Researcher: The target is a cytidine deaminase from Efquatrovirus. Its site combines helices, strands and loops, with aromatic side chains among polar and charged ones.

Target sequence: MKYTKNDLYEGMKLRCVSTIEPHWWNVGKQYEVEKRTDGLFILKDETGYIWNSWLILDFLNGKSHCKMELVEEEKEMKKYAKITKYAGLIDTDKENGLEIGKEYEIVRFSGVSEDCWVYLNDKRPEYFISETQYELVEKEEVPTLKANVDLKSVIQAKLDELTTEAERLFKKRDRLEQQAINLNKKAQKLKEVIETIKEFE

Starting minibinder, 80 residues: MSEEERQRLLRRIVALIIRELSDIAQEADYDLSDEDLEIIRRVFDLLERMIDELEDEETREIFRGQAERVKERIFGRYEQ

Structure prediction before any mutation:
């Protein structure tokens, strides 16, 4: 599998599979991808050295001094029961407000079957649903934004927008200044490496 | 210094140079000058000679690939 820069994210966990430099990486240990204040992804080794996102990709793709593998985190998925029928002989489900075709959030599952309990309403926050009554539906949790349209909220949103834009511009200025400083530091480090190499000649 | 120790040090220096060149390539938001690019070319020339001195063939090929990719990342944005 070939990883690209769009596959990286903050909190991504990598396990060292192999390394020719045991000083920097321990085989079997997990390392976590961090996001620097300027938005770049980095990985820290055992000595505190920082490795950038292109090198992280080389680690994942097996094209570096070490090989890393992605440790997949379990995503928290909201699970819903889409009701397909009522239980049994008495229409108790219907009388209690269960609606065929409607999705209800699953609160928990049985330990011995796929029976579950759903949130039906405030009076029935754990309502039993047999495995034969529903179809499982999984959804990623989606942030819900409440739209509240009043004049104060509109004015405040515009002020927040302008403030955010000003902060973005200041952050860009600071990032450019830091990049200039970092370039000077890189040049000095390369000069030091060249001097170290002379010890081999 | 034993040859084993020399090889270990050489591998470490090569990896460090690759890391620093990758940092330069990734962090630059503005164009490098022609003078900067010439200095970087000389560093790549030296890096390639150091890689050639590594005894392990697999390690040489890995580092050659890394060096080539970083070189493309730095110089490729100045080409069409």
């Amino acid at each position: 599998m070939k990883y690209t820069k769009n596959d990286l994210y903050e909190g991504m966990k990598l396990r060292c599979v192999s390394t020719i430099e045991p000083h920097w990486w321990n085989v079997g240990k997990q390392y976590e991808v961090e996001k620097r204040t300027d938005g770049l992804f980095i990985l820290k080794d055992e000595t505190g050295y920082i490795w950038n996102s292109w090198l992280i990709l080389d680690f994942l793709n097996g094209k570096s001094h070490c090989k890393m593998e992605l440790v997949e985190e379990e995503k928290e998925m909201k699970k819903y029961a889409k009701i397909t029928k009522y239980a049994g002989l008495i229409d108790t489900d219907k009388e209690n407000g269960l609606e065929i075709g409607k999705e209800y959030e699953i609160v928990r599952f049985s330990g011995v079957s796929e029976d579950c309990w759903v949130y039906l309403n405030d009076k029935r926050p754990e309502y039993f649903i047999s495995e034969t009554q529903y179809e499982l539906v999984e959804k990623e949790e989606v942030p819900t934004l409440k739209a509240n349209v009043d004049l104060k909220s509109v004015i405040q949103a515009k002020l927040d927008e302008l403030t955010t834009e000003a902060e973005r511009l200041f952050k860009k200025r600071d990032r450019l200044e830091q990049q200039a400083i970092n370039l000077n530091k890189k040049a000095q480090k390369l000069k030091e490496v060249i001097e170290t190499i002379k010890e081999f000649e | 210094m034993s040859e084993e120790e020399r090889q270990r040090l050489l591998r470490r220096i090569v990896a460090l140079i690759i890391r620093e060149l990758s940092d330069i390539a990734q962090e630059a938001d503005y164009d490098l000058s022609d003078e900067d690019l010439e200095i970087i070319r000389r560093v790549f020339d030296l890096l390639e000679r150091m890689i050639d001195e590594l005894e392990d063939e697999e390690t040489r090929e890995i580092f050659r690939g890394q060096a080539e990719r970083v070189k493309e990342r730095i110089f490729g944005r100045y080409e069409q």

Modeller: All structures here are computed rather than measured, as is every verdict on whether a mutation strengthens, weakens or maintains binding. Each trial modifies the incumbent, the best design so far, and is compared with it.

Researcher: What does R19A+Q66S do?

Modeller: It is expected to hurt. In helix 1, R19 lies against target Y49, W51 and L55; in helix 3, Q66 hydrogen-bonds to target D58, S64 and the K63 backbone. Shorter side chains probably cannot reach these partners, but the variant has no reliable placement, and neither mutation is isolated.

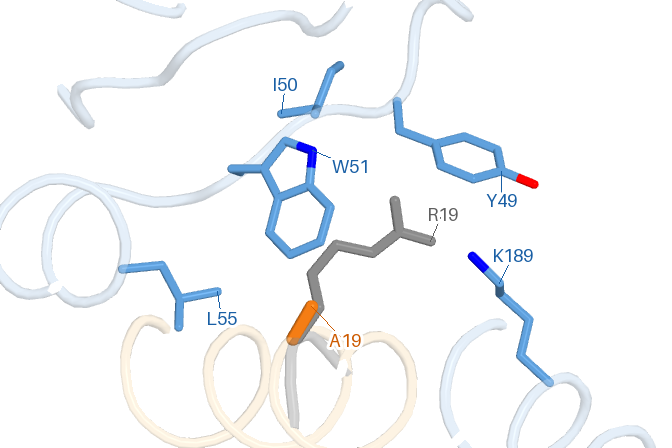
R19A near target Y49, W51 and L55, with the old side chain gray, the new orange and target residues blue. In every panel, a dashed line is a polar contact in that particular model; the text goes by what most predictions agree on, which may be fewer bonds.

Researcher: And Q26R, in helix 1?

Modeller: That is predicted to be very harmful. Q26 fits against target L40, N52 and W54 and hydrogen-bonds to S53. Arginine's position is uncertain, but its length and positive charge may suit this spot poorly.

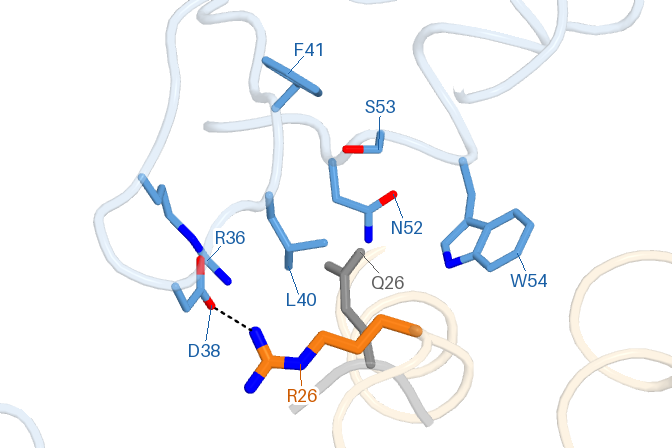
Q26R near target L40, N52, S53 and W54.

Researcher: What about R12I+A25K, on the same helix?

Modeller: It is predicted to be harmless, without displacing the incumbent. I12 touches target E21 and W24 but lacks arginine's salt bridge to E21, while K25 loses alanine's contact with target W54. The binder shifts, bringing its S22 and V70 against that tryptophan, which may compensate.

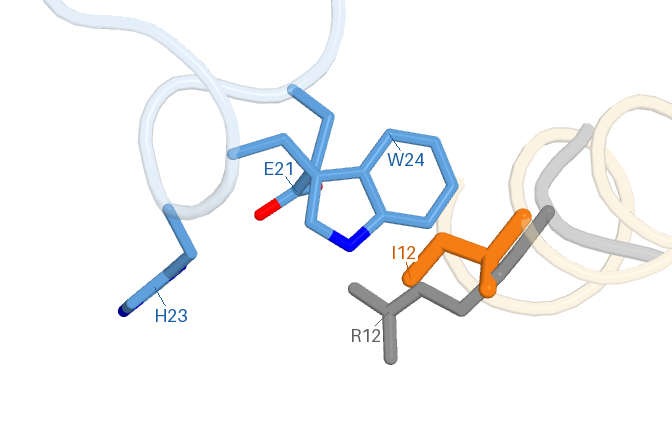
R12I near target E21, H23 and W24.

Researcher: How does R19F+A25W fare?

Modeller: The pair is expected to hurt badly. Both original residues meet target tryptophans, R19 at W51 and A25 at W54. Rigid rings might crowd them, although the variant cannot be placed well enough to tell.

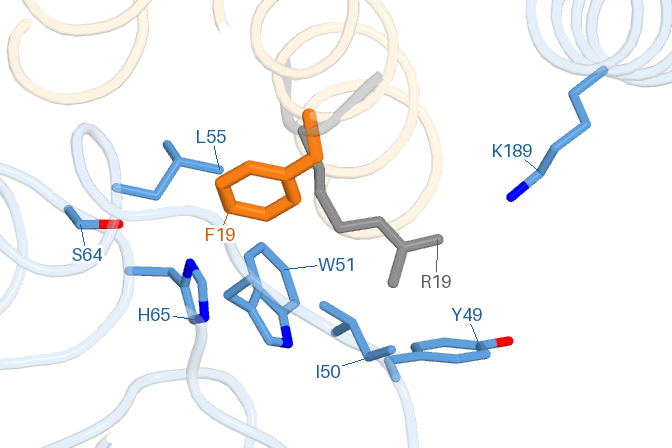
R19F near target Y49, W51 and L55.

Researcher: And F63D, in helix 3?

Modeller: It is predicted to be harmful. F63 rests against target I20 and H65. No dependable arrangement emerges for aspartate, but a small charged group is probably a poor substitute for that nonpolar ring.

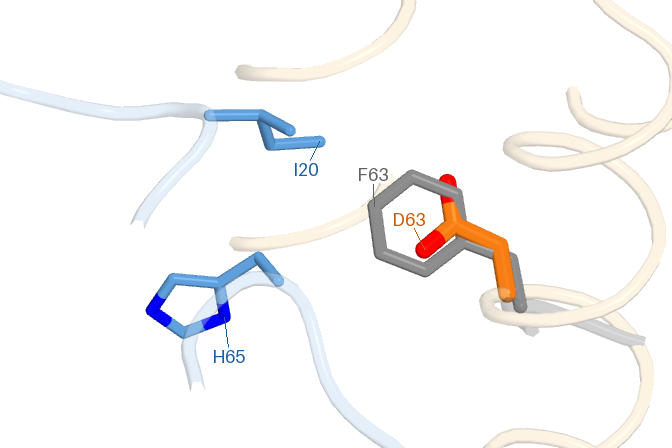
F63D near target I20 and H65.

Researcher: What happens with R73M, also in helix 3?

Modeller: It is expected to help greatly, and the variant becomes the incumbent. Both side chains touch target W54, but methionine may suit the ring better by covering it without a charge. The binder resettles: R19 gains a hydrogen bond to the target's I50 backbone, Q26 gains one to target N52, and S22 meets target W54. Some contacts go, including S22's with target N52 and L55.

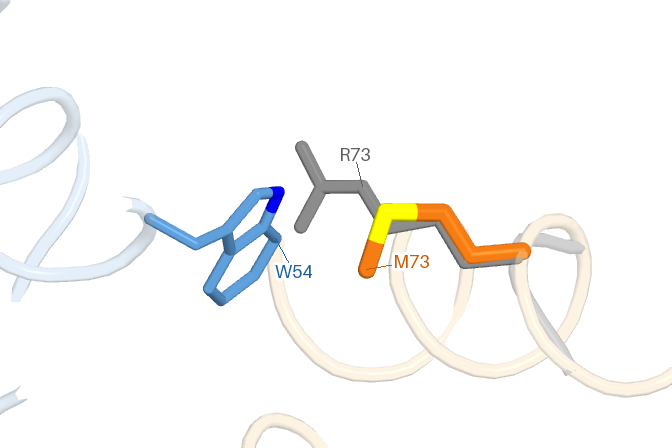
R73M beside target W54.

Researcher: What of A15I+Q26E, in helix 1?

Modeller: This is predicted to be helpful, and both mutations carry forward. Where alanine reaches only target W24, isoleucine also reaches E21, W51 and H65, apparently filling a hollow. E26 stays against target N52 and W54, trading a hydrogen bond to N52 for one to the W54 backbone and a salt bridge with target K5. This trial cannot divide the credit.

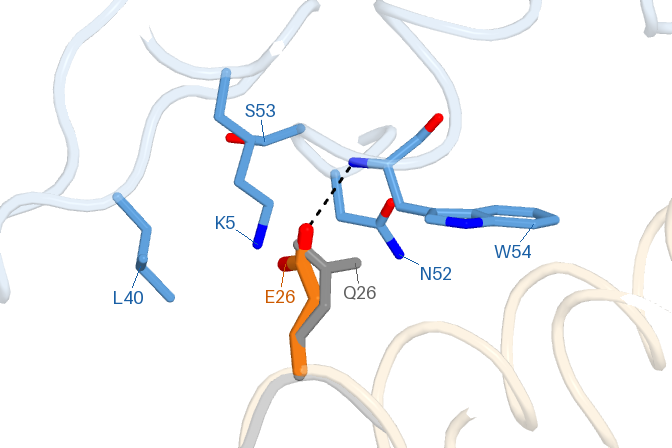
Q26E near target K5, N52 and W54.

Researcher: And D23N, on that helix?

Modeller: Little change is expected, so the incumbent stays. Asparagine keeps the hydrogen bond to target N52 but loses the salt bridge with target K186, suggesting that this charge is dispensable.

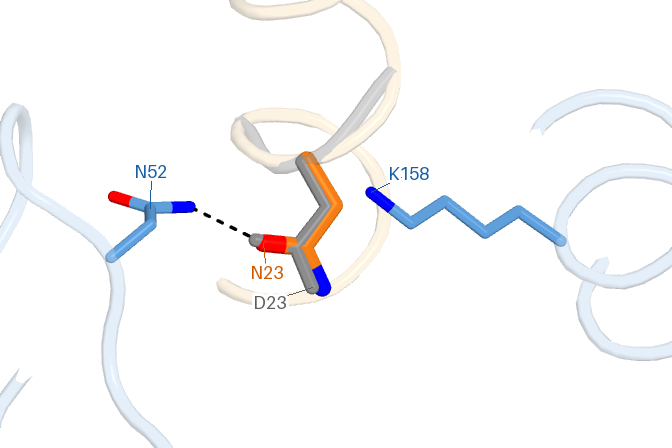
D23N near target N52.

Researcher: How about L46E+G65D?

Modeller: Together they are expected to help, giving a new incumbent. L46, in helix 2, only grazes target I197 and E201, and glutamate finds no lasting partner. In helix 3, D65 brushes target K63, where glycine has no steady contact. Binder R19 gains contact with target Y49, and R69 with target W54. Negative charge near the lysine may contribute, but the mutated residues' contacts explain little.

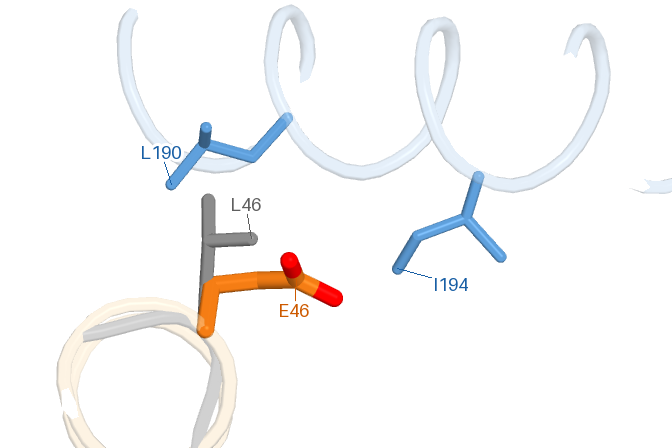
L46E near target L190 and I194.

Researcher: What does R12K+E26V do?

Modeller: It is predicted to be harmless, but is not kept. K12 retains target W24 while losing the salt bridge to E21. V26 still touches target N52 and W54, without the K5 salt bridge or the backbone hydrogen bond. Neither bridge therefore seems essential.

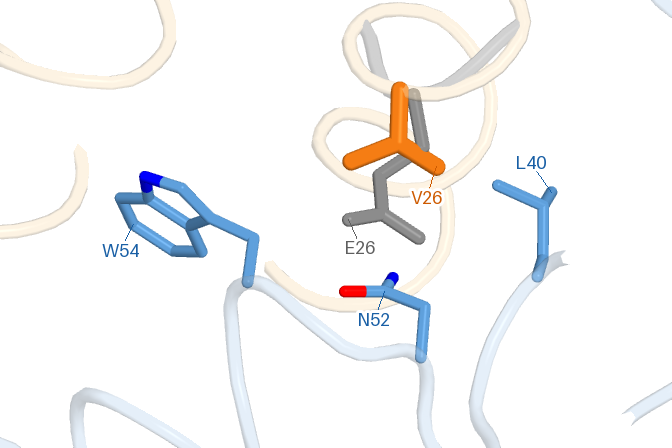
E26V near target L40, N52 and W54.

Researcher: And I62V, in helix 3?

Modeller: Predicted binding is about the same, and the incumbent stands. Either side chain touches target S64, so isoleucine's extra carbon appears unnecessary.

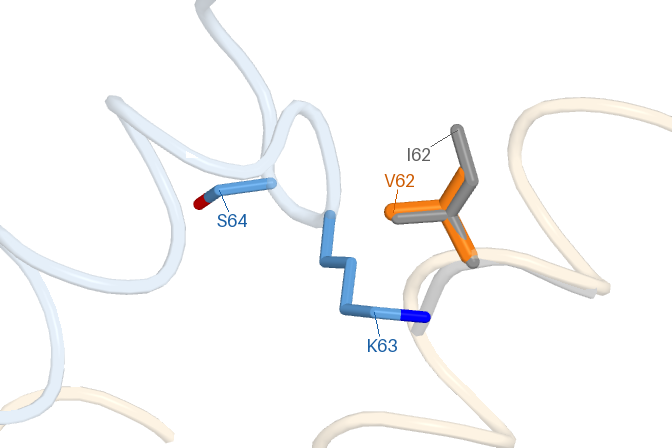
I62V near target K63 and S64.

Researcher: What about I15A+Y30F?

Modeller: That combination is expected to hurt. Alanine gives up target E21, W51 and H65, keeping only W24, and binder R11 loses its hydrogen bond to the target's I20 backbone. Loop position 30 has no steady contact with either ring, so the vacated space at 15 is the likelier cause, though it is not isolated.

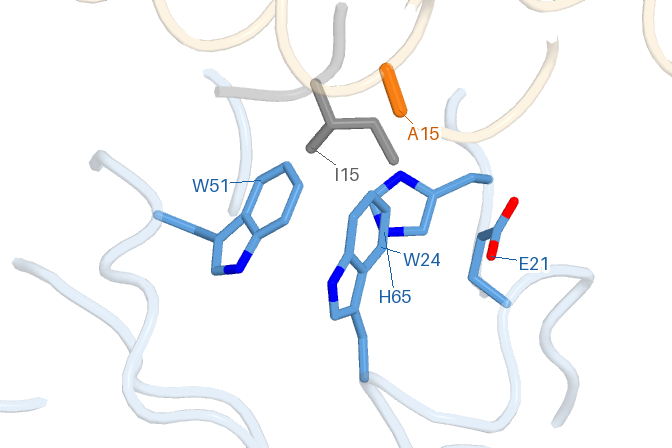
I15A near target E21, W24, W51 and H65.

Researcher: How does Q66E+R69H fare?

Modeller: It is predicted to be very harmful. Q66 hydrogen-bonds to target D58, S64 and the K63 backbone. Glutamate, lacking the amide's donor, keeps only the S64 bond and puts negative charge beside D58. H69 hydrogen-bonds to target D58 but loses arginine's salt bridge there and its contact with W54. Replacing attraction with repulsion around that aspartate plausibly explains the result.

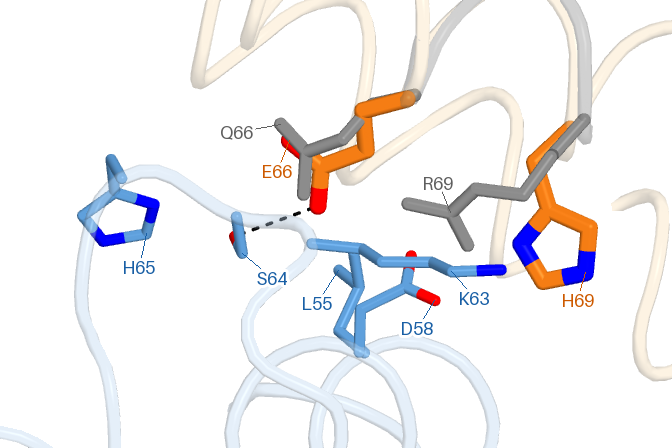
Q66E+R69H near target D58, K63 and S64.

Researcher: And I15Y?

Modeller: This is expected to hurt severely. Tyrosine keeps target E21, W24 and W51, loses H65, and hydrogen-bonds to target S64, while binder Q66 loses its hold on that serine. The ring may be too long for the hollow, intruding on the neighbouring polar network.

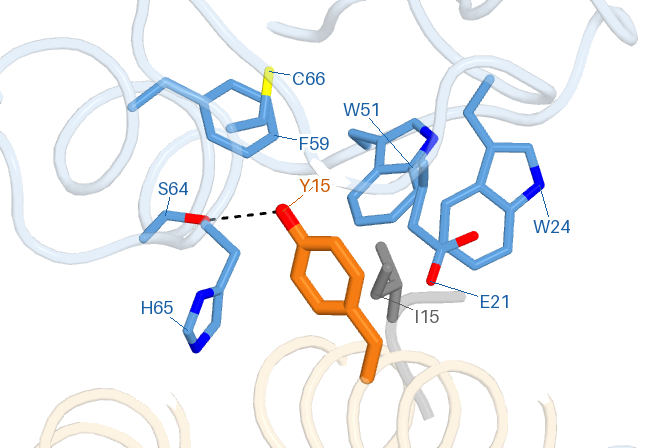
I15Y near target W24, W51, S64 and H65.

Researcher: What happens with L16D, in helix 1?

Modeller: It is predicted to be harmless, leaving the incumbent in place. Leucine touches target W24 and Y49; aspartate keeps Y49 and adds a hydrogen bond to it. As the binder shifts, its R11 moves from target I20 toward W24, perhaps making up for the leucine.

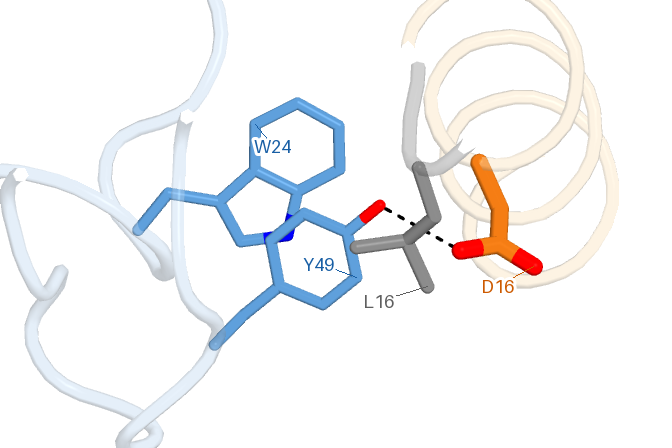
L16D near target W24 and Y49.

Researcher: Which design comes out best overall?

Modeller: The one carrying A15I+Q26E+L46E+G65D+R73M. It is predicted to bind far better than the start, with a confidently modelled interface.

Final sequence: MSEEERQRLLRRIVILIIRELSDIAEEADYDLSDEDLEIIRRVFDELERMIDELEDEETREIFRDQAERVKEMIFGRYEQ

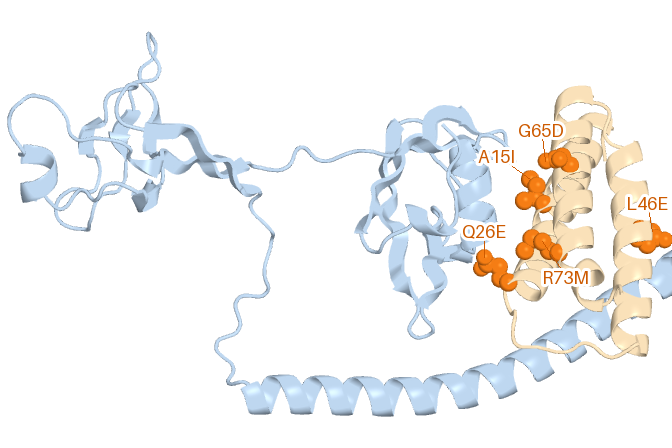
The final complex, with the target pale blue, the binder pale orange and side chains that differ from the start as orange spheres.

Researcher: So what does this target want from a binder?

Modeller: The predictions favor helices 1 and 3 covering the target's tryptophans with nonpolar side chains of suitable size. Methionine at 73, against target W54, is the clearest single gain. Position 15 appears to want a medium side chain such as isoleucine against target W24 and W51, with alanine too small and tyrosine too large.

They also favor keeping F63's ring by target H65, and Q66's donor amide and R69's positive charge by target D58. R19's long side chain along target Y49, W51 and L55 seems worth keeping too, although the evidence for 19, 66 and 69 comes from paired mutations. Position 26 accepts glutamine, glutamate or valine, while 12, 16, 23 and 62 tolerate the substitutions tried.

The predictions argue against arginine at 26, aspartate at 63, tyrosine at 15, bulky rings at 19 and 25 together, and weakening the polar network around target D58.